The target is a thioredoxin from the grass family (Poaceae), a small protein that reduces disulfide bonds in other proteins. The site addressed here takes in its Trp-Cys-Gly-Pro-Cys motif and the neighbouring loops and helical turns.

Target sequence: MVVVGSADSFASILSKVQDEKLPAVFYYTAVWCGPCRAIAPFISKLSGQYPNIPVYKVDIDLEGFGSKLGGLKVYSVPTFHFYHKGQKTTEIVGADVKKLEAAMDSLNKYVFFI

Starting binder, a helical miniprotein of 74 residues: PSLAEIRRLYEELARLFGADRLREMLRAFFGDPAFFGVHSAEDFMRIARRADPETLSRFRRGLRFMIRVLRDEQ

Modelled complex:
């Protein structure tokens, strides 16, 4: 799991994912988010189970990041955006472990067959 | 953050959402069962007065995020 350190780094990573048509998961979180803290061990485990799919942990309180939330349509935390071939194909809002597991497995199967 | 700022942020949200909807959002976003009993600013401040500075900073950031969500949904 990759911790994104700045709003500029996030912008660079997202552009690379889109331009290079890469698989990725963006995990939007905040330190004040109780459900985010509860699901953190599960996300860490899930990321390790799928080493070919990077999980980018994005703290929405990063300096300068707040202005990006509207364009990303991130209105809650935790929120997960799944990218396939550089396009967002799935959004999961909330700490739904079953949906997260299914979405990661589906993305991995598709990545594996390309 | 000051307790006065924390109270002001709660009161703004309660005015915009209503106290019942705000209580639900506090539970959902912070995930702390202590918020089940929050029906007023005074109830919220009872929790805030006992919080350490890091927890107050978390409350401030979460309350400000909730205000942004409301504005973006308009």
């Amino acid at each position: 799991m990759v911790v994104v350190g700045s709003a500029d780094s996030f912008a660079s990573i997202l552009s690379k994912v889109q331009d290079e048509k890469l698989p990725a998961v963006f995990y939007y979180t905040a330190v004040w988010c109780g459900p985010c803290r509860a699901i953190a061990p599960f996300i860490s485990k899930l990321s390790g189970q799928y080493p070919n799919i990077p999980v980018y942990k994005v703290d929405i309180d990063l300096e300068g990041f707040g202005s990006k939330l509207g364009g990303l349509k991130v209105y809650s935390v935790p929120t997960f955006h799944f990218y396939h071939k550089g396009q967002k194909t799935t959004e999961i809002v909330g700490a739904d472990v079953k949906k997260l597991e299914a979405a990661m497995d589906s993305l991995n199967k598709y990545v594996f067959f390309i | 953050p000051s307790l006065a700022e924390i109270r002001r942020l709660y009161e703004e949200l309660a005015r915009l959402f209503g106290a019942d909807r705000l209580r639900e959002m506090l539970r959902a976003f912070f995930g702390d069962p202590a918020f089940f009993g929050v029906h007023s600013a005074e109830d919220f401040m009872r929790i805030a007065r006992r919080a350490d500075p890091e927890t107050l900073s978390r409350f401030r950031r979460g309350l400000r995020f909730m205000i942004r969500v409301l504005r973006d949904e308009q």

On the target, loops supply Val31, Trp32, Cys33, Ile60, Asp61 and the stretch from Val74 to Val77, while helices supply Gly34, Pro35, Arg37, Gly66 and Leu69. All structures and binding outcomes below are computed predictions, not laboratory measurements. Each mutant is compared with the parent sequence, meaning the best design up to that point.

With p.Phe29Leu, in the binder's second helix, predicted affinity increases. Phenylalanine lies against target Trp32 and Ser76 and makes a backbone hydrogen bond to Gly34. Leucine keeps that bond and Ser76 but gives up Trp32, and binder Arg61 stops packing against target Asp61. Lost contacts hardly explain a gain, though the smaller side chain may fit more easily. Leu29 is carried forward.

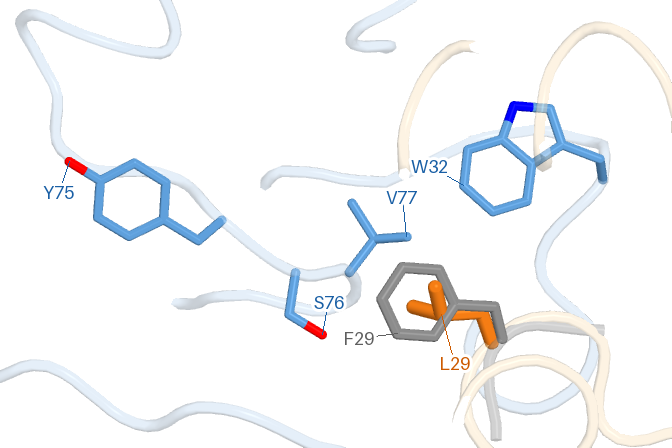
The p.Phe29Leu substitution, with the old side chain in gray, the new one in orange, and target Trp32, Tyr75, Ser76 and Val77 in blue. Here and below, any dashes link polar atoms that lie close in one sampled model; the text counts only contacts that most of the models share.

Combining p.Gly37Glu in the third helix with p.Asp72Glu in the fifth leaves predicted affinity about the same. Binder position 37 has no stable partner either way. The longer acid at 72 settles against target Gly70, which aspartate only grazes, to no evident benefit. Neither is kept.

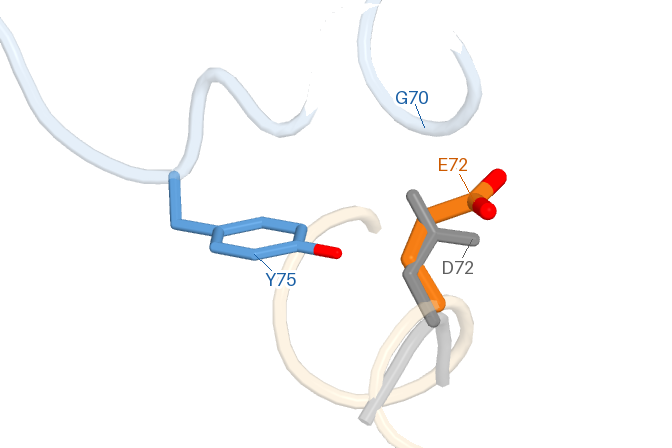
The p.Asp72Glu substitution beside target Gly70 and Tyr75.

The substitution p.Gly62Met, in the fifth helix, is predicted to impair binding severely. Glycine just brushes target Trp32, and with methionine the binder cannot be placed reliably. A long side chain probably finds no room so near the indole ring, and the parent sequence stands.

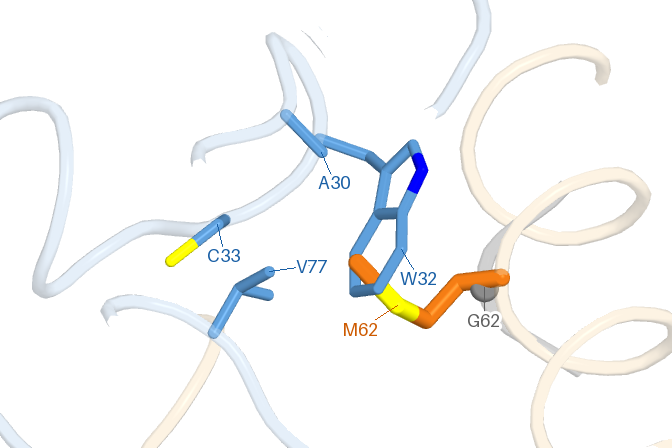
The p.Gly62Met mutant laid onto the parent's pose, with target Ala30, Trp32, Cys33 and Val77.

When p.Arg58Leu and p.Arg61Ala enter the fifth helix together, the modelled interaction gets stronger. Arg58 rests on target Trp32 but brings its positive charge close to target Arg37; leucine removes that pairing and covers both Val31 and Trp32. Alanine at 61 forfeits a salt bridge to target Asp61 and most of the contact with Trp32. Nonpolar packing and reduced repulsion plausibly outweigh the loss, although the two substitutions are not tested apart. Both are retained.

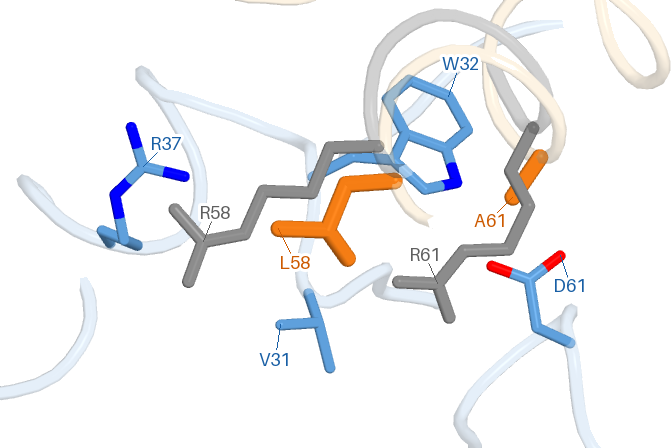
The p.Arg58Leu and p.Arg61Ala substitutions with target Val31, Trp32, Arg37 and Asp61.

In the mutant carrying p.Leu29Phe, p.Ala41Pro and p.Ala61Ser, the modelled interface deteriorates. Phe29 regains target Trp32, position 41 in the fourth helix has no lasting contact, and serine at 61 skims target Trp32 and Asp61 as alanine does. The result agrees with the earlier preference for leucine at 29, and the set is discarded.

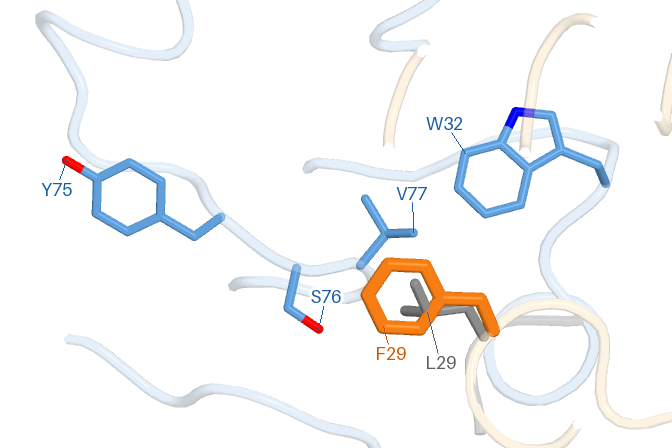
The p.Leu29Phe substitution among target Trp32, Tyr75, Ser76 and Val77.

Pairing p.Glu24Arg with p.Ala61Ser makes no appreciable difference to the modelled interaction. The charge reversal falls on a part of the second helix that does not engage the target, and the added hydroxyl at 61 remains on the fringe of target Trp32 and Asp61. The parent sequence is unchanged.

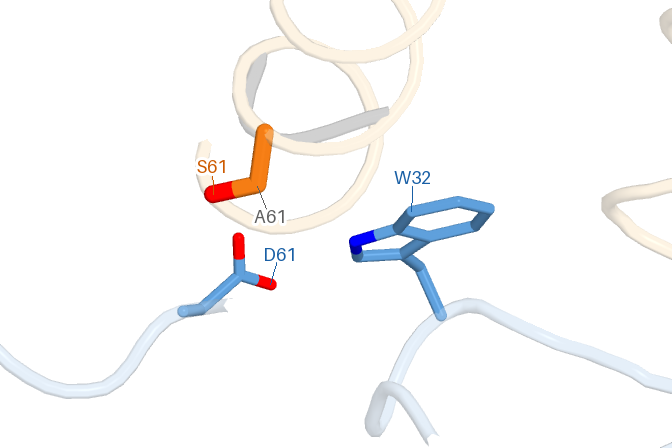
The p.Ala61Ser substitution near target Trp32 and Asp61.

Pairing p.Phe17Ala with p.Ala61Ser is predicted to improve binding. Position 17, in the first helix, holds no steady contact before or after, and position 61 stays marginal, so the contacts offer no explanation. Removing the ring might alter how the binder's own helices settle. Both substitutions join the parent sequence.

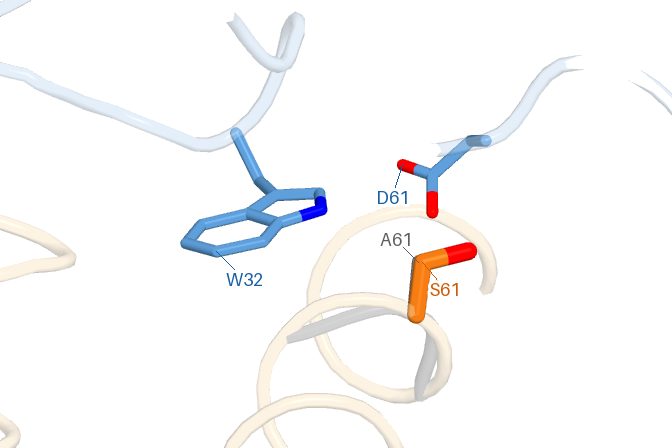
Target Trp32 and Asp61 alongside the binder's p.Ala61Ser substitution.

With p.Glu24Arg, p.Ala28Glu and p.Asp72Ala, the modelled interface improves. Position 24 remains unengaged, position 28 only grazes target Pro35 in either form, and position 72 loses its faint contact with target Gly70 and Tyr75. No new contact accounts for the gain. Arg24 and Glu28 lie a helical turn apart and could pair, and alanine favors helices more than aspartate does, so a steadier binder is one possibility. All three are kept.

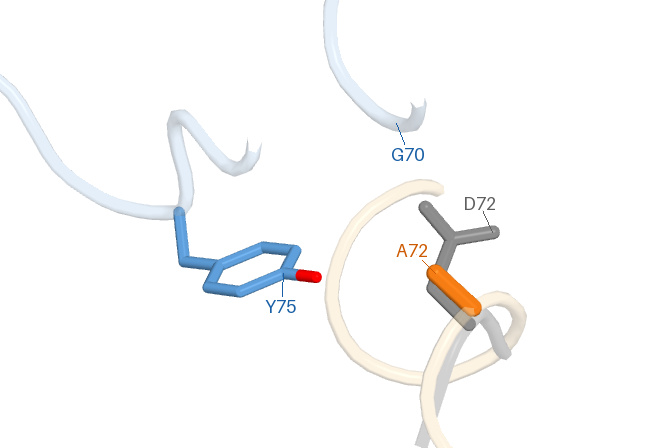
The p.Asp72Ala substitution with target Gly70 and Tyr75.

On introducing p.Phe65Ile into the fifth helix, predicted affinity decreases sharply. The phenyl ring spans target Trp32, Ile60, Leu69, Tyr75 and Ser76, linking separate segments of the site, whereas the mutant has no dependable binding geometry. Isoleucine is also hydrophobic, so the reach and flatness of the ring appear to matter. Phe65 stays.

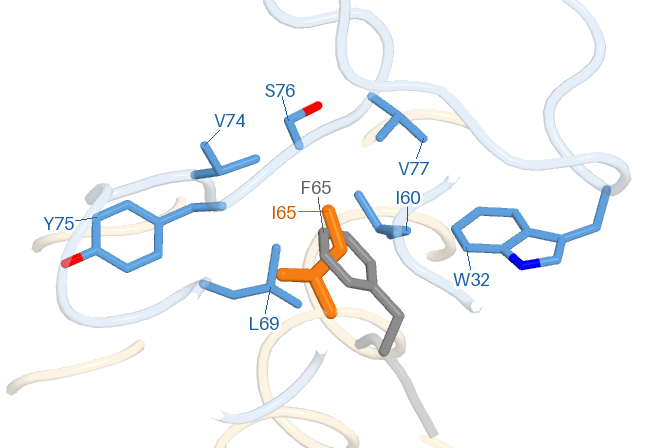
The p.Phe65Ile substitution amid target Trp32, Ile60, Leu69 and Val74 to Val77.

The combination of p.Leu29Phe and p.Gly31Asn makes the modelled interaction weaker. Phe29 adds target Trp32 to the contacts leucine makes, and Asn31, in a binder loop, leans on target Gly34 and Pro35 where glycine scarcely reaches Pro35. More contact need not mean a better fit. Phenylalanine is again a plausible cause, the share of asparagine is unknown, and neither is adopted.

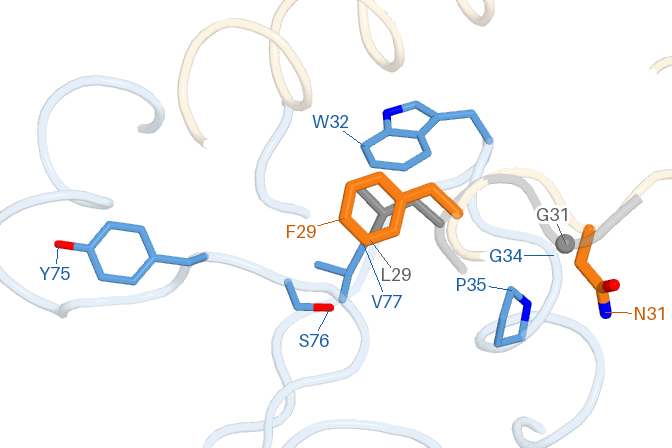
The p.Leu29Phe and p.Gly31Asn substitutions with target Trp32, Gly34, Pro35 and Tyr75 to Val77.

Under p.Gly62Asp and p.Arg68His, the modelled interface deteriorates drastically. In the parent sequence, Gly62 lies at the edge of target Trp32, while Arg68 rests on target Gly66 and hydrogen bonds to its backbone. The mutant's position is uncertain. Aspartate may crowd the indole, as proposed for methionine, and histidine may be too short for the hydrogen bond. Both are dropped.

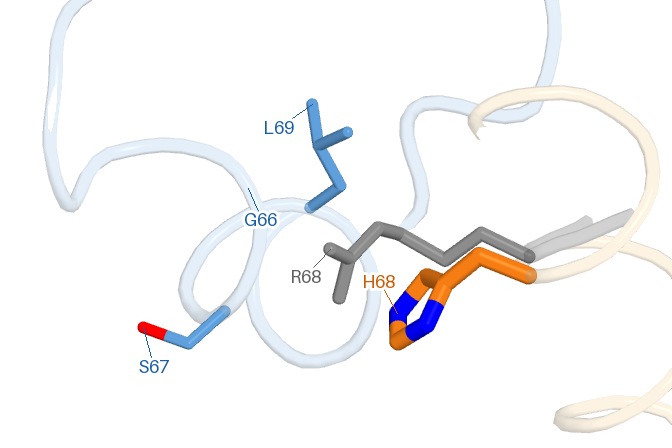
The p.Arg68His substitution, with the mutant laid onto the parent's pose, near target Gly66, Ser67 and Leu69.

Taken alone, p.Ala41Pro leaves predicted affinity essentially level and is not retained. Neither residue makes steady contact with the target. This suggests that proline contributes little to the decline of the earlier triple mutant containing it.

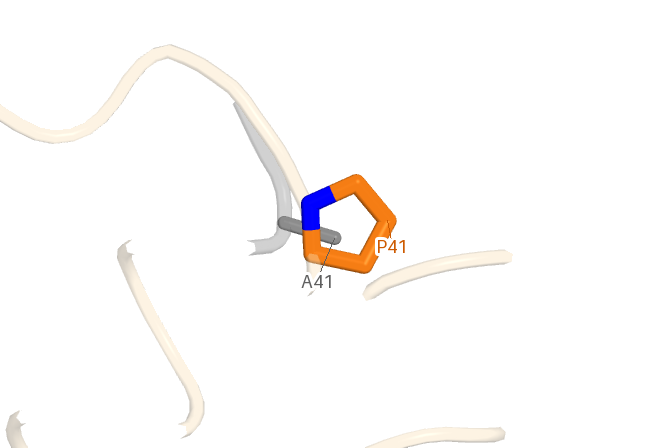
The p.Ala41Pro substitution, with no target residue near enough to be drawn.

With p.Phe30Ser, in the second helix, the modelled interaction gets much weaker. Phe30 presses against target Trp32 and forms a backbone hydrogen bond with Gly34, and serine does neither. Binder Leu29 also loses its hold on target Gly34 and Ser76, while the backbone of binder Glu28 bonds to Gly34 instead. The ring seems to keep this helix in register, and it is preserved.

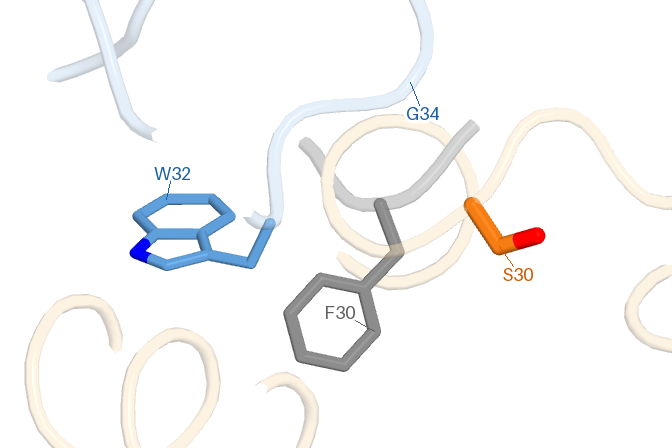
The p.Phe30Ser substitution beside target Trp32 and Gly34.

Together, p.Glu28Asn and p.Gly62Val are predicted to impair binding greatly. The original residues only brush target Pro35 and Trp32, respectively, yet the mutant yields no trustworthy arrangement and is set aside. Although valine is not tested alone, its result matches those with methionine and aspartate, pointing to a lack of space at position 62.

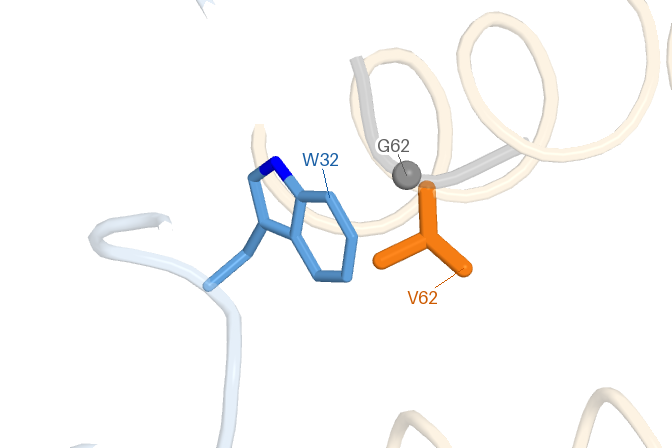
The p.Gly62Val substitution next to target Trp32.

For p.Arg27Val in the second helix with p.Pro53Gln in the fifth, predicted affinity increases. Neither position has a persistent target contact in either form, so any effect is presumably indirect, perhaps through the binder's shape or charge. The pair passes into the parent sequence.

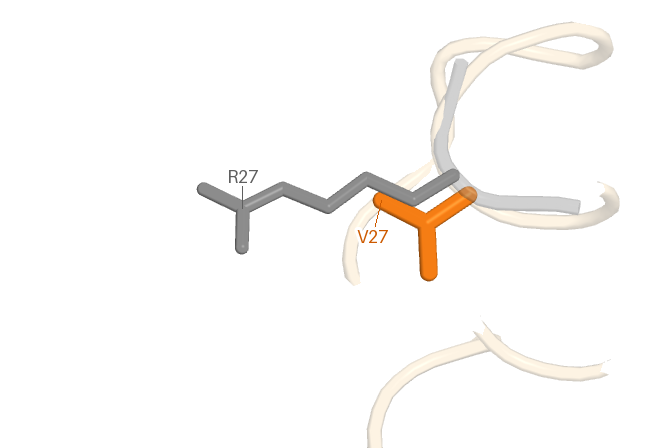
The p.Arg27Val substitution, with no target residue within drawing range.

The mutant bearing p.Phe30Val and p.Phe65Leu shows a steep decrease in predicted affinity. It removes both rings that meet target Trp32, including the one extending to Ile60, Leu69, Tyr75 and Ser76, and no reliable complex emerges. Smaller aliphatic groups probably cannot fill the same space, in line with the single substitutions at these positions. Both phenylalanines remain.

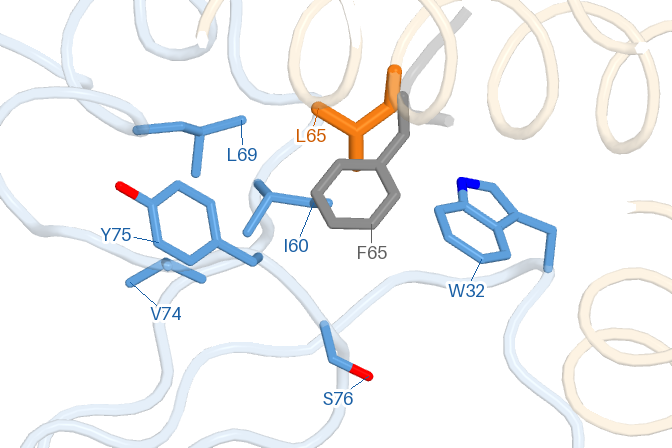
The p.Phe65Leu substitution, with the mutant laid onto the parent's pose, among target Trp32, Ile60, Leu69 and Val74 to Ser76.

After p.Asp20Glu and p.Leu29Glu, both in the second helix, the modelled interface deteriorates. Position 20 has no regular partner before or after. Glu29 still lies against target Ser76 and gains hydrogen bonds to it and to the Val77 backbone, but the backbone bond to Gly34 disappears. That loss, or the cost of drawing a carboxylate out of water, may exceed what the new bonds return. Neither substitution is kept.

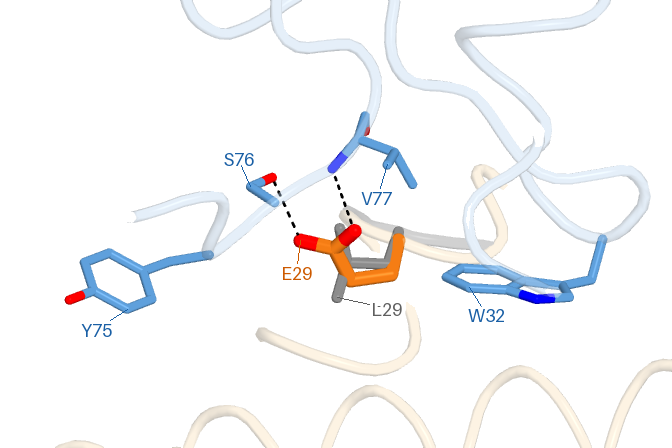
The p.Leu29Glu substitution with target Trp32, Tyr75, Ser76 and Val77.

The best design of the series carries p.Phe17Ala, p.Glu24Arg, p.Arg27Val, p.Ala28Glu, p.Phe29Leu, p.Pro53Gln, p.Arg58Leu, p.Arg61Ser and p.Asp72Ala. Its interface is modelled with confidence, and its predicted binding is far stronger than that of the starting binder.

Final sequence: PSLAEIRRLYEELARLAGADRLRRMLVELFGDPAFFGVHSAEDFMRIARRADQETLSLFRSGLRFMIRVLRAEQ

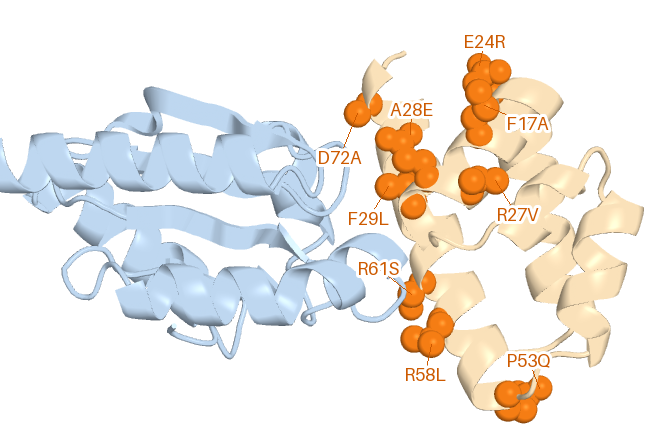
The whole final complex, with the target in pale blue, the binder in pale orange, and side chains that differ from the start as orange spheres.

For this thioredoxin, the predictions favor a binder that surrounds target Trp32 with well-fitted nonpolar groups. Phenylalanine is preferred at binder positions 30 and 65, the latter also reaching target Ile60, Leu69, Tyr75 and Ser76. Leucine suits position 29, where it and Phe30 make backbone hydrogen bonds to target Gly34. Binder Leu58 on target Val31 and Trp32, binder Arg68 on target Gly66 and Leu69, and binder Val69 on target Tyr75 complete the interface, though none is tested in isolation. The predictions favor keeping glycine at 62 and avoiding smaller replacements for the two rings, phenylalanine at 29, and probably also an acid at 29 or a positive charge near target Arg37. A salt bridge to target Asp61 appears dispensable, and close fit around the tryptophan seems to count for more than added contacts at the rim.